The target is a response regulator receiver domain-containing protein from Rhodospirillales bacterium URHD0017.

Target sequence: MTGTRVLVVEDESLLAETLCDLMRDGGCEPVGPAATVAEALRLIEQGGIDVALLDIRLKQETSFAVAYALRQRGIPWLFLTSYAQHQLPDDLGDALLVEKPFSPPALIETVRRLAEGLPCQSSVASRT

Starting nanobody sequence: QVQLQESGGGLVQAGDSLRLSCTTSGSIFRRYSIGWFRQAPGEEREFGASIHGNRLTFYADSVKGRFTISRDNAKNTVYLQMNSLKAEDTAVYYCAASRLILSFTEGSPDYWGQGTQVTVSS

All structures and binding outcomes here are computed predictions, with no experimental measurements behind them.

Round 1. What happens on changing the binder's arginine 55 to leucine, in CDR2?

Result: Predicted binding is reduced, and the starting sequence remains the working design. Arg55 has no steady target contact and the variant cannot be placed reliably, so contacts do not explain the loss.

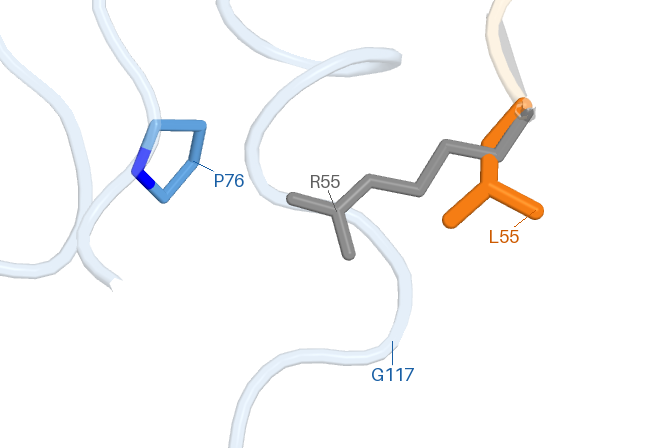
Arginine 55 to leucine near target Pro76 and Gly117, with the old side chain gray, the new one orange and target residues blue. These views use one predicted model apiece and draw its polar contacts as dashes; the text follows the consensus of the predictions, so the two can differ.

Round 2. How does leucine 56 to phenylalanine, also in CDR2, fare?

Result: Predicted affinity falls sharply, and the edit is dropped. Leu56 rests against target Arg113, whereas the variant finds no convincing position. A rigid ring may be too bulky here.

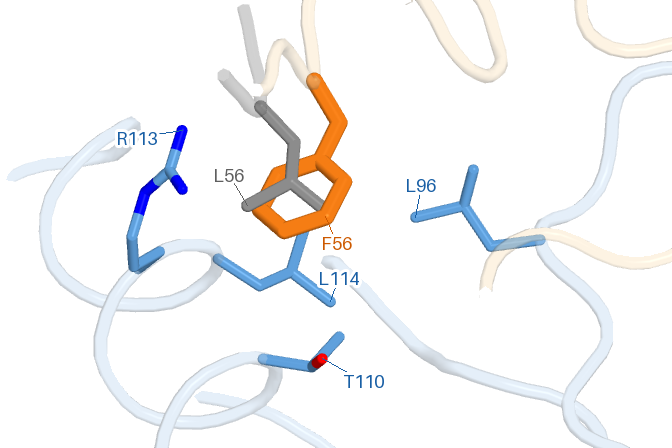
Leucine 56 to phenylalanine, with target Leu96, Thr110, Arg113 and Leu114.

Round 3. What does leucine 100 to tryptophan do in CDR3?

Result: The variant is expected to be a weaker binder, so Leu100 stays. It lies against target Leu97 and Glu99. With tryptophan the binding arrangement is uncertain, perhaps because the indole outgrows that space.

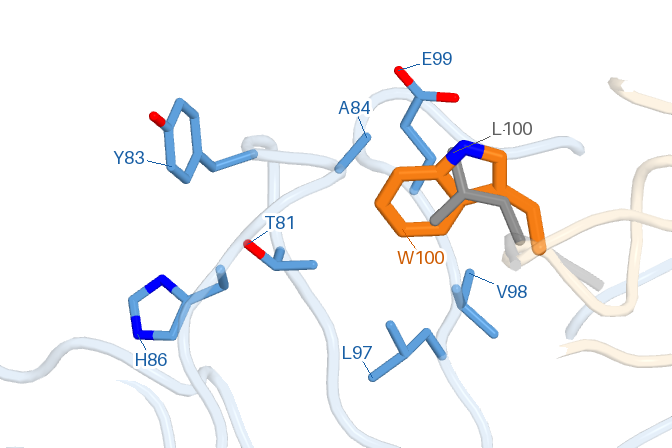
Leucine 100 to tryptophan, with target Ala84, Leu97 and Glu99.

Round 4. What follows from glycine 53 to arginine in CDR2?

Result: Predicted binding is greatly reduced, and the edit is discarded. Gly53 only grazes target Leu96. The variant has no dependable placement, suggesting that a long, charged side chain is hard to accommodate.

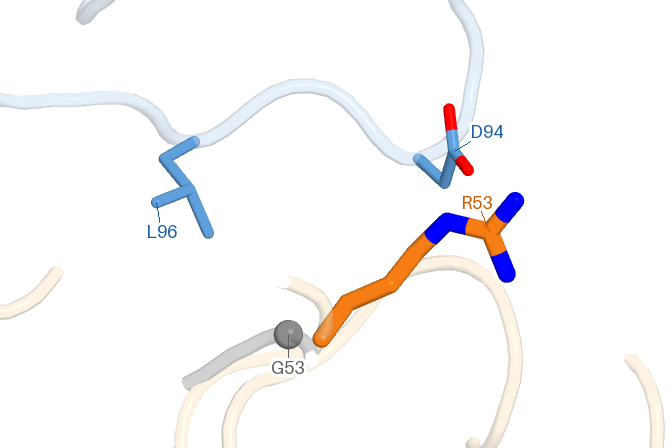
Glycine 53 to arginine, laid onto the earlier design's pose beside target Asp94 and Leu96.

Round 5. What about histidine 52 to tyrosine and phenylalanine 58 to leucine in CDR2, with arginine 99 to leucine in CDR3?

Result: Predicted affinity falls steeply, and none is kept. In the working design, His52 brushes target Leu96 and Phe58 leans on target Thr110 and Arg113. Binder Arg99 touches target Leu97 and hydrogen-bonds to the backbone of target Gly93 and Ala95, bonds a leucine side chain cannot make. The variant's position is unresolved, and no single edit can be blamed.

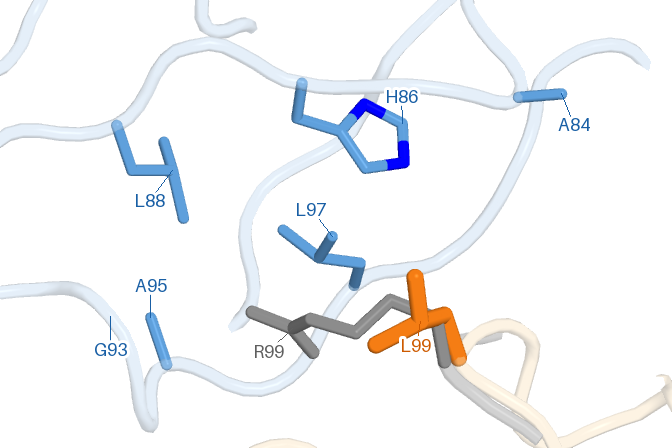
Arginine 99 to leucine, laid onto the earlier design's pose beside target Gly93, Ala95 and Leu97.

Round 6. How does arginine 99 to tyrosine fare alone?

Result: This is expected to be a much weaker binder, so Arg99 stays. No reliable complex emerges. Tyrosine probably cannot reproduce the way arginine's flexible chain and multiple hydrogen-bond donors reach the target backbone.

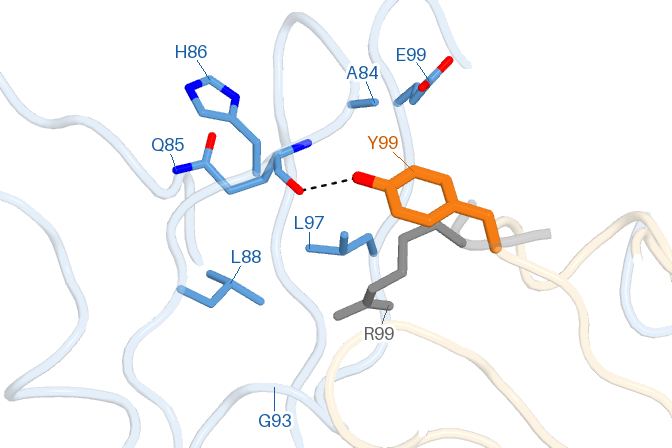
Arginine 99 to tyrosine, with target Leu88, Gly93 and Leu97.

Round 7. What comes of arginine 31 to lysine in CDR1, with threonine 57 to arginine and phenylalanine 58 to glycine in CDR2?

Result: Predicted binding is strongly reduced, and the working design stands. Arg31 forms a salt bridge with target Asp90 and touches target Gly93, while Thr57 makes a backbone hydrogen bond to target Arg113. Lysine keeps the charge, but arginine adds bulk at 57 and glycine removes the ring at 58. The variant cannot be placed with confidence, and these effects cannot be separated.

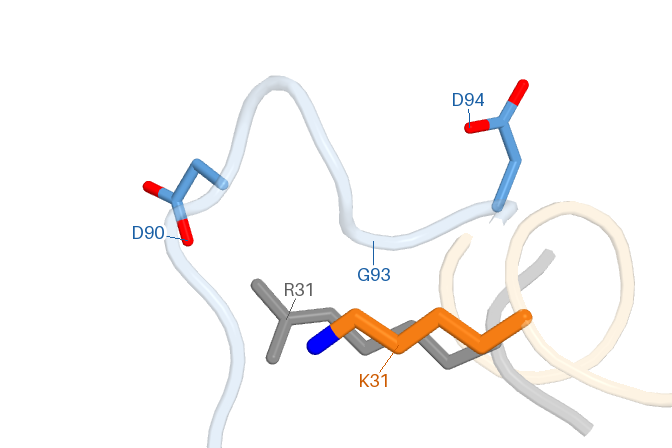
Arginine 31 to lysine, with target Asp90, Gly93 and Asp94.

Round 8. What does leucine 102 to phenylalanine do in CDR3?

Result: Predicted affinity rises, and this becomes the working design. Leu102 contacts target Val98 and Ala106. Phenylalanine keeps both and also reaches Leu107 and Thr110 on the target helix, apparently filling a largely hydrophobic patch more completely. Binder Glu106 also gains a hydrogen bond to target Ser103.

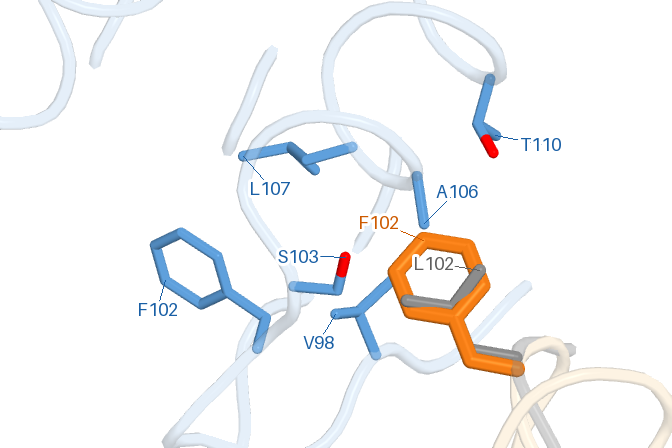
Leucine 102 to phenylalanine, with target Val98, Ala106, Leu107 and Thr110.

Round 9. What happens with arginine 31 to threonine, asparagine 54 to glutamine and serine 108 to threonine, one in each CDR?

Result: Predicted affinity falls a long way, and the set is dropped. Arg31 now rests on target Gly93, while binder Asn54 and Ser108 have no lasting target contacts. The variant's placement is uncertain, and contacts offer little explanation.

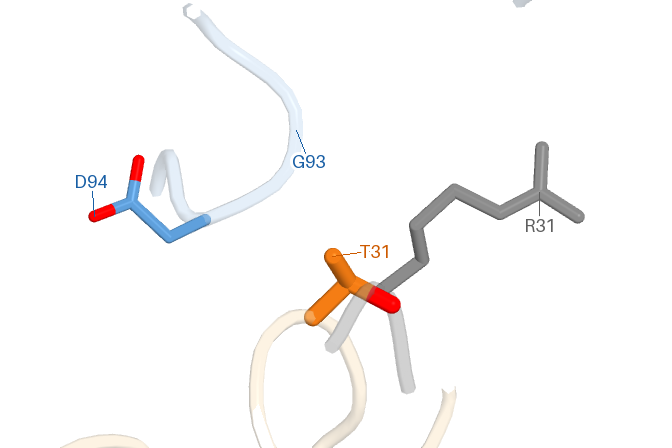
Arginine 31 to threonine, with target Gly93 and Asp94.

Round 10. What if arginine 31 to threonine and asparagine 54 to glutamine come with glycine 53 to serine?

Result: Predicted binding is improved, and all three enter the working design. Thr31 still meets target Gly93, and Ser53 lightly touches target Asp94. The longer Gln54 hydrogen-bonds to the backbone of that aspartate and lies against target Leu96. The binder shifts, losing its Leu56 contact with target Arg113 and its Glu106 bond to target Ser103. Comparison with round 9 suggests that Ser53 helps, Thr108 hurts, or both.

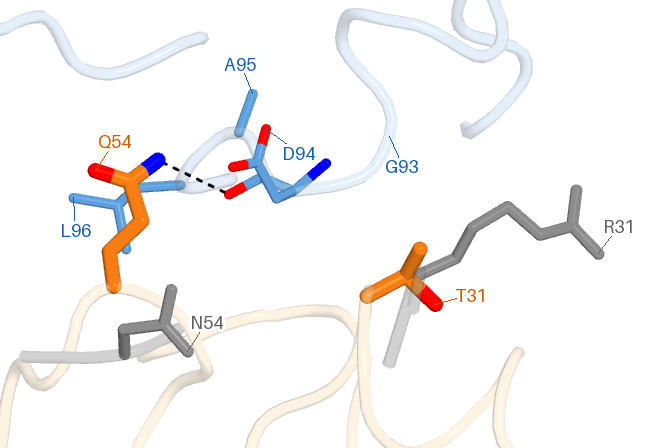
Arginine 31 to threonine and asparagine 54 to glutamine, with target Gly93, Asp94, Ala95 and Leu96.

Round 11. How does the binder respond to phenylalanine 102 to valine?

Result: It is expected to be a far weaker binder, so Phe102 stays. The variant has no trustworthy placement. Short, branched valine probably cannot span target Val98, Ala106 and Leu107 as the ring does.

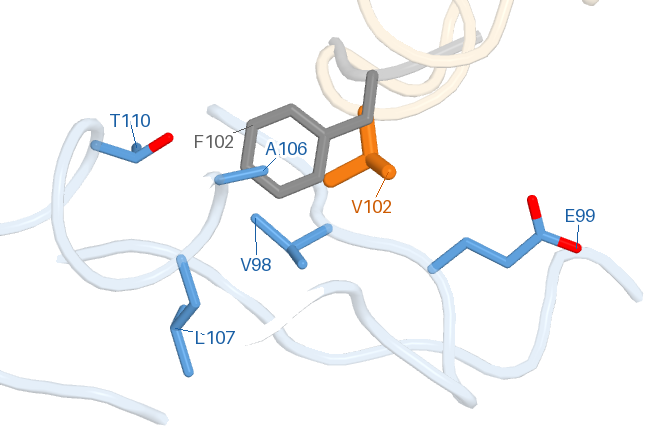
Phenylalanine 102 to valine, with target Val98, Ala106, Leu107 and Thr110.

Round 12. What follows from arginine 55 to glycine in CDR2?

Result: Predicted affinity rises, and Gly55 joins the working design. Arg55 only skims target Pro119 and Cys120, and glycine keeps a faint contact with the proline. Elsewhere, binder Glu106 settles against target Ser103 and hydrogen-bonds to its backbone. Since leucine here fares worse in the starting design, the gain may reflect glycine's small size or flexibility more than the loss of charge.

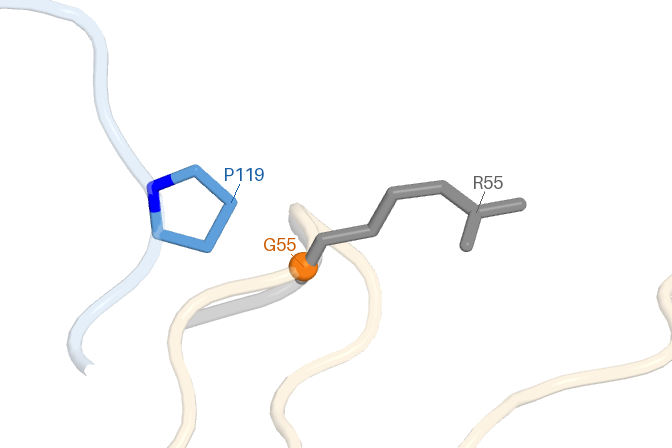
Arginine 55 to glycine, with target Pro119.

Round 13. What about serine 33 to aspartate in CDR1, threonine 57 to alanine in CDR2 and glutamate 106 to aspartate in CDR3?

Result: Predicted binding is greatly reduced, and none is carried forward. Ser33 has no stable contact, Thr57 bonds through its backbone to target Arg113, and Glu106 holds target Ser103. The shorter Asp106 might not reach that serine, but with three edits and no reliable complex, the cause stays open.

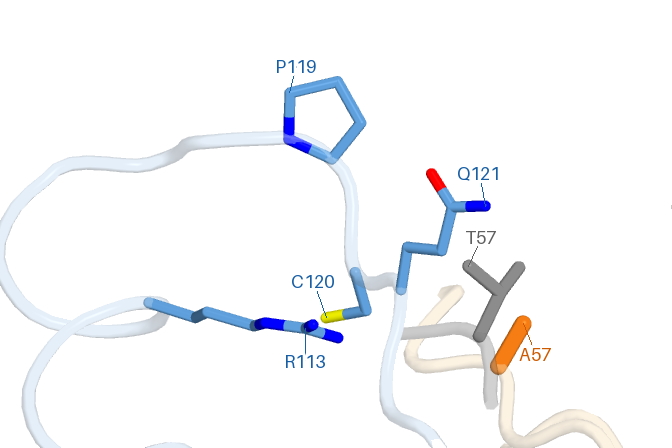
Threonine 57 to alanine, with target Arg113, Pro119, Cys120 and Gln121.

Round 14. What does returning phenylalanine 102 to leucine do?

Result: Predicted affinity falls, and Phe102 is retained. Leucine keeps target Val98 and Ala106 but loses Leu107 and Thr110, mirroring round 8. Binder Glu106 also loses its packing against target Ser103 and its bond to that residue's backbone.

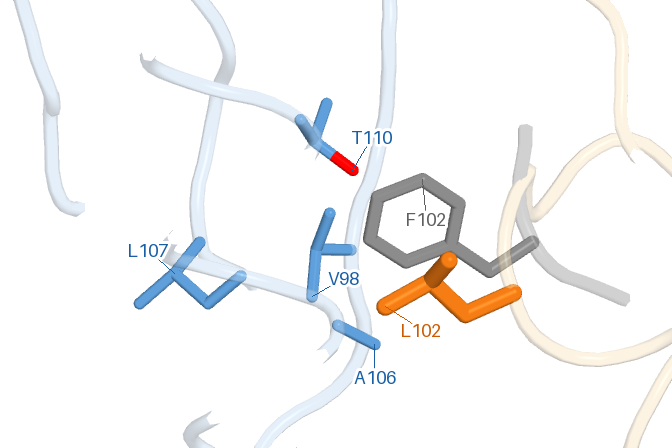
Phenylalanine 102 to leucine, with target Val98, Ala106, Leu107 and Thr110.

Round 15. How do glutamine 54 to arginine, threonine 57 to alanine and phenylalanine 102 to leucine fare together?

Result: The variant is expected to be a much weaker binder and is set aside. Its position on the target is unclear. The loss exceeds that from Leu102 alone, so replacing Gln54, which meets target Asp94 and Leu96, or Thr57, which meets target Arg113, probably adds to it.

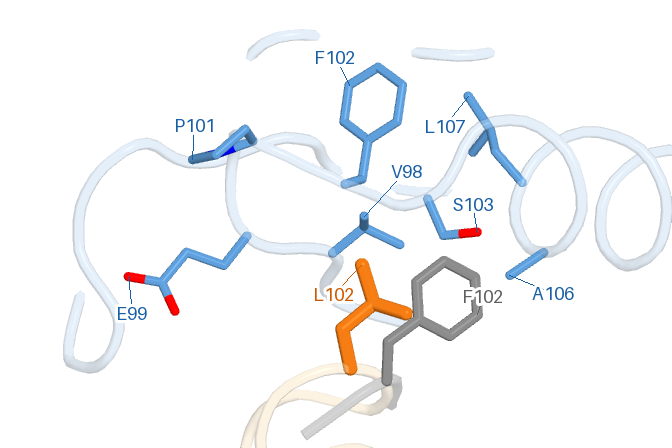
Phenylalanine 102 to leucine, laid onto the earlier design's pose beside target Val98, Ala106 and Leu107.

Round 16. What comes of threonine 105 to tryptophan in CDR3?

Result: Predicted affinity falls sharply, so Thr105 stays. Threonine has no persistent contact, whereas tryptophan reaches target Ala106. However, binder Glu106 no longer nestles against target Ser103 or bonds to its backbone, suggesting that the large ring disturbs its neighbour.

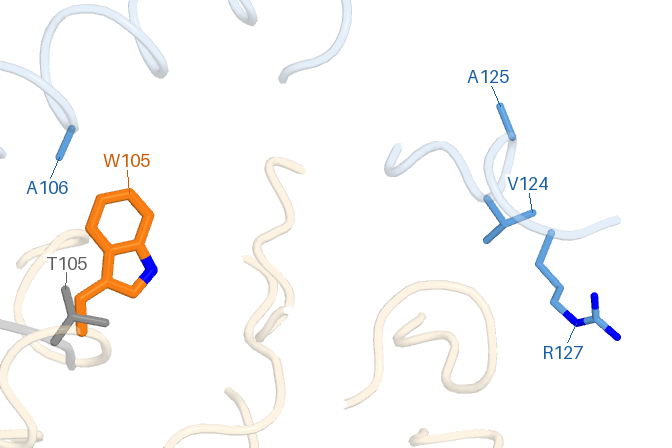
Threonine 105 to tryptophan, with target Ala106, Val124, Ala125 and Arg127.

Round 17. What does serine 53 to threonine do in CDR2?

Result: Predicted binding is reduced, and Ser53 remains. Serine only brushes target Asp94, while threonine presses against it and hydrogen-bonds to its backbone. But the binder shifts: Gln54 leaves target Leu96, and Glu106 loses its bond to the backbone of target Ser103. The extra methyl group seems to cost more elsewhere than it gains locally.

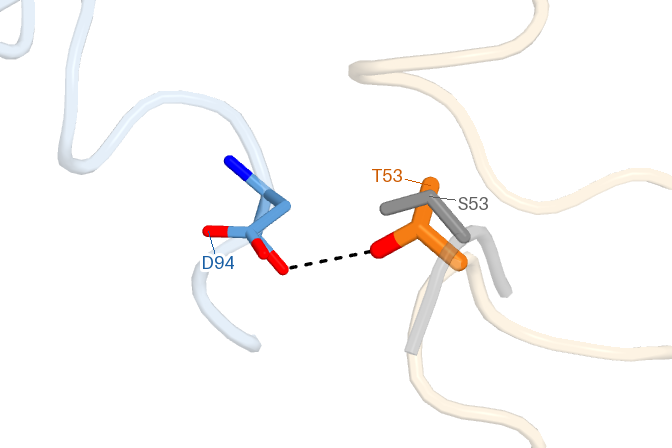
Serine 53 to threonine, with target Asp94.

Round 18. What happens with threonine 57 to isoleucine and tyrosine 59 to isoleucine in CDR2, plus arginine 99 to tyrosine in CDR3?

Result: Predicted binding is heavily reduced, and the edits are dropped. Thr57 bonds to target Arg113, Tyr59 has no steady contact, and Arg99 lies against target Leu97. The variant lacks a credible placement. Round 6 makes Tyr99 a plausible cause, though it is not isolated here.

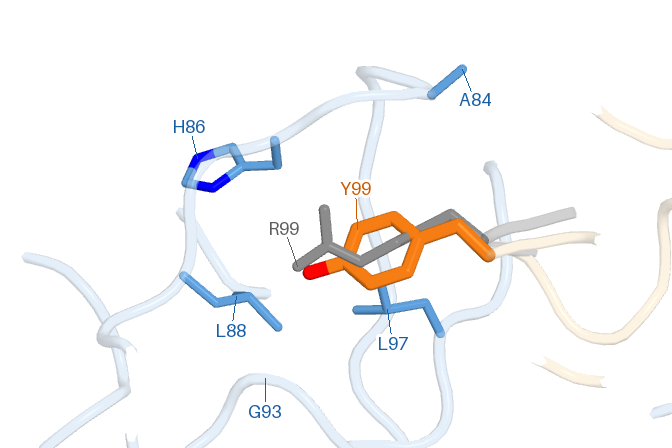
Arginine 99 to tyrosine, with target Ala84, Leu88, Gly93 and Leu97.

The best design is the working design from round 12, carrying Thr31, Ser53, Gln54, Gly55 and Phe102. It is expected to be a much stronger binder than the start, and its interface is modelled with moderate confidence.

Final sequence: QVQLQESGGGLVQAGDSLRLSCTTSGSIFRTYSIGWFRQAPGEEREFGASIHSQGLTFYADSVKGRFTISRDNAKNTVYLQMNSLKAEDTAVYYCAASRLIFSFTEGSPDYWGQGTQVTVSS

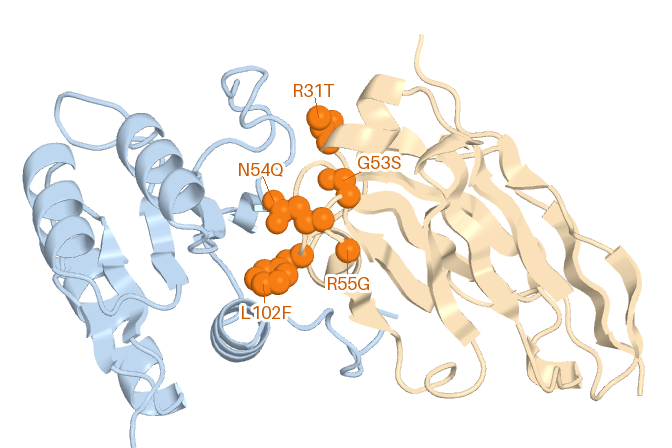
The final complex, with the target pale blue, the binder pale orange and side chains that differ from the start as orange spheres.

The predictions favor a hydrophobic CDR3 laid along the target strand from Leu96 to Glu99. Binder Ile101 pairs backbone to backbone with target Leu97 and contacts target Leu96 and Val98, with binder Arg99 and Leu100 alongside. Binder position 102 does best with phenylalanine, which spans the strand and the helix, and Glu106 supplies hydrogen bonds to target Ser103.

In CDR2, they favor serine at 53 together with glutamine at 54, near target Asp94 and Leu96, and glycine at 55. Binder His52 also meets target Leu96, the Thr57 backbone holds target Arg113, and Thr31 in CDR1 covers target Gly93. The predictions argue against smaller side chains at 102, arginine or threonine at 53, and the aromatic replacements tried at 56, 99, 100 and 105. A new local contact is worth keeping only when the predicted interface improves as a whole.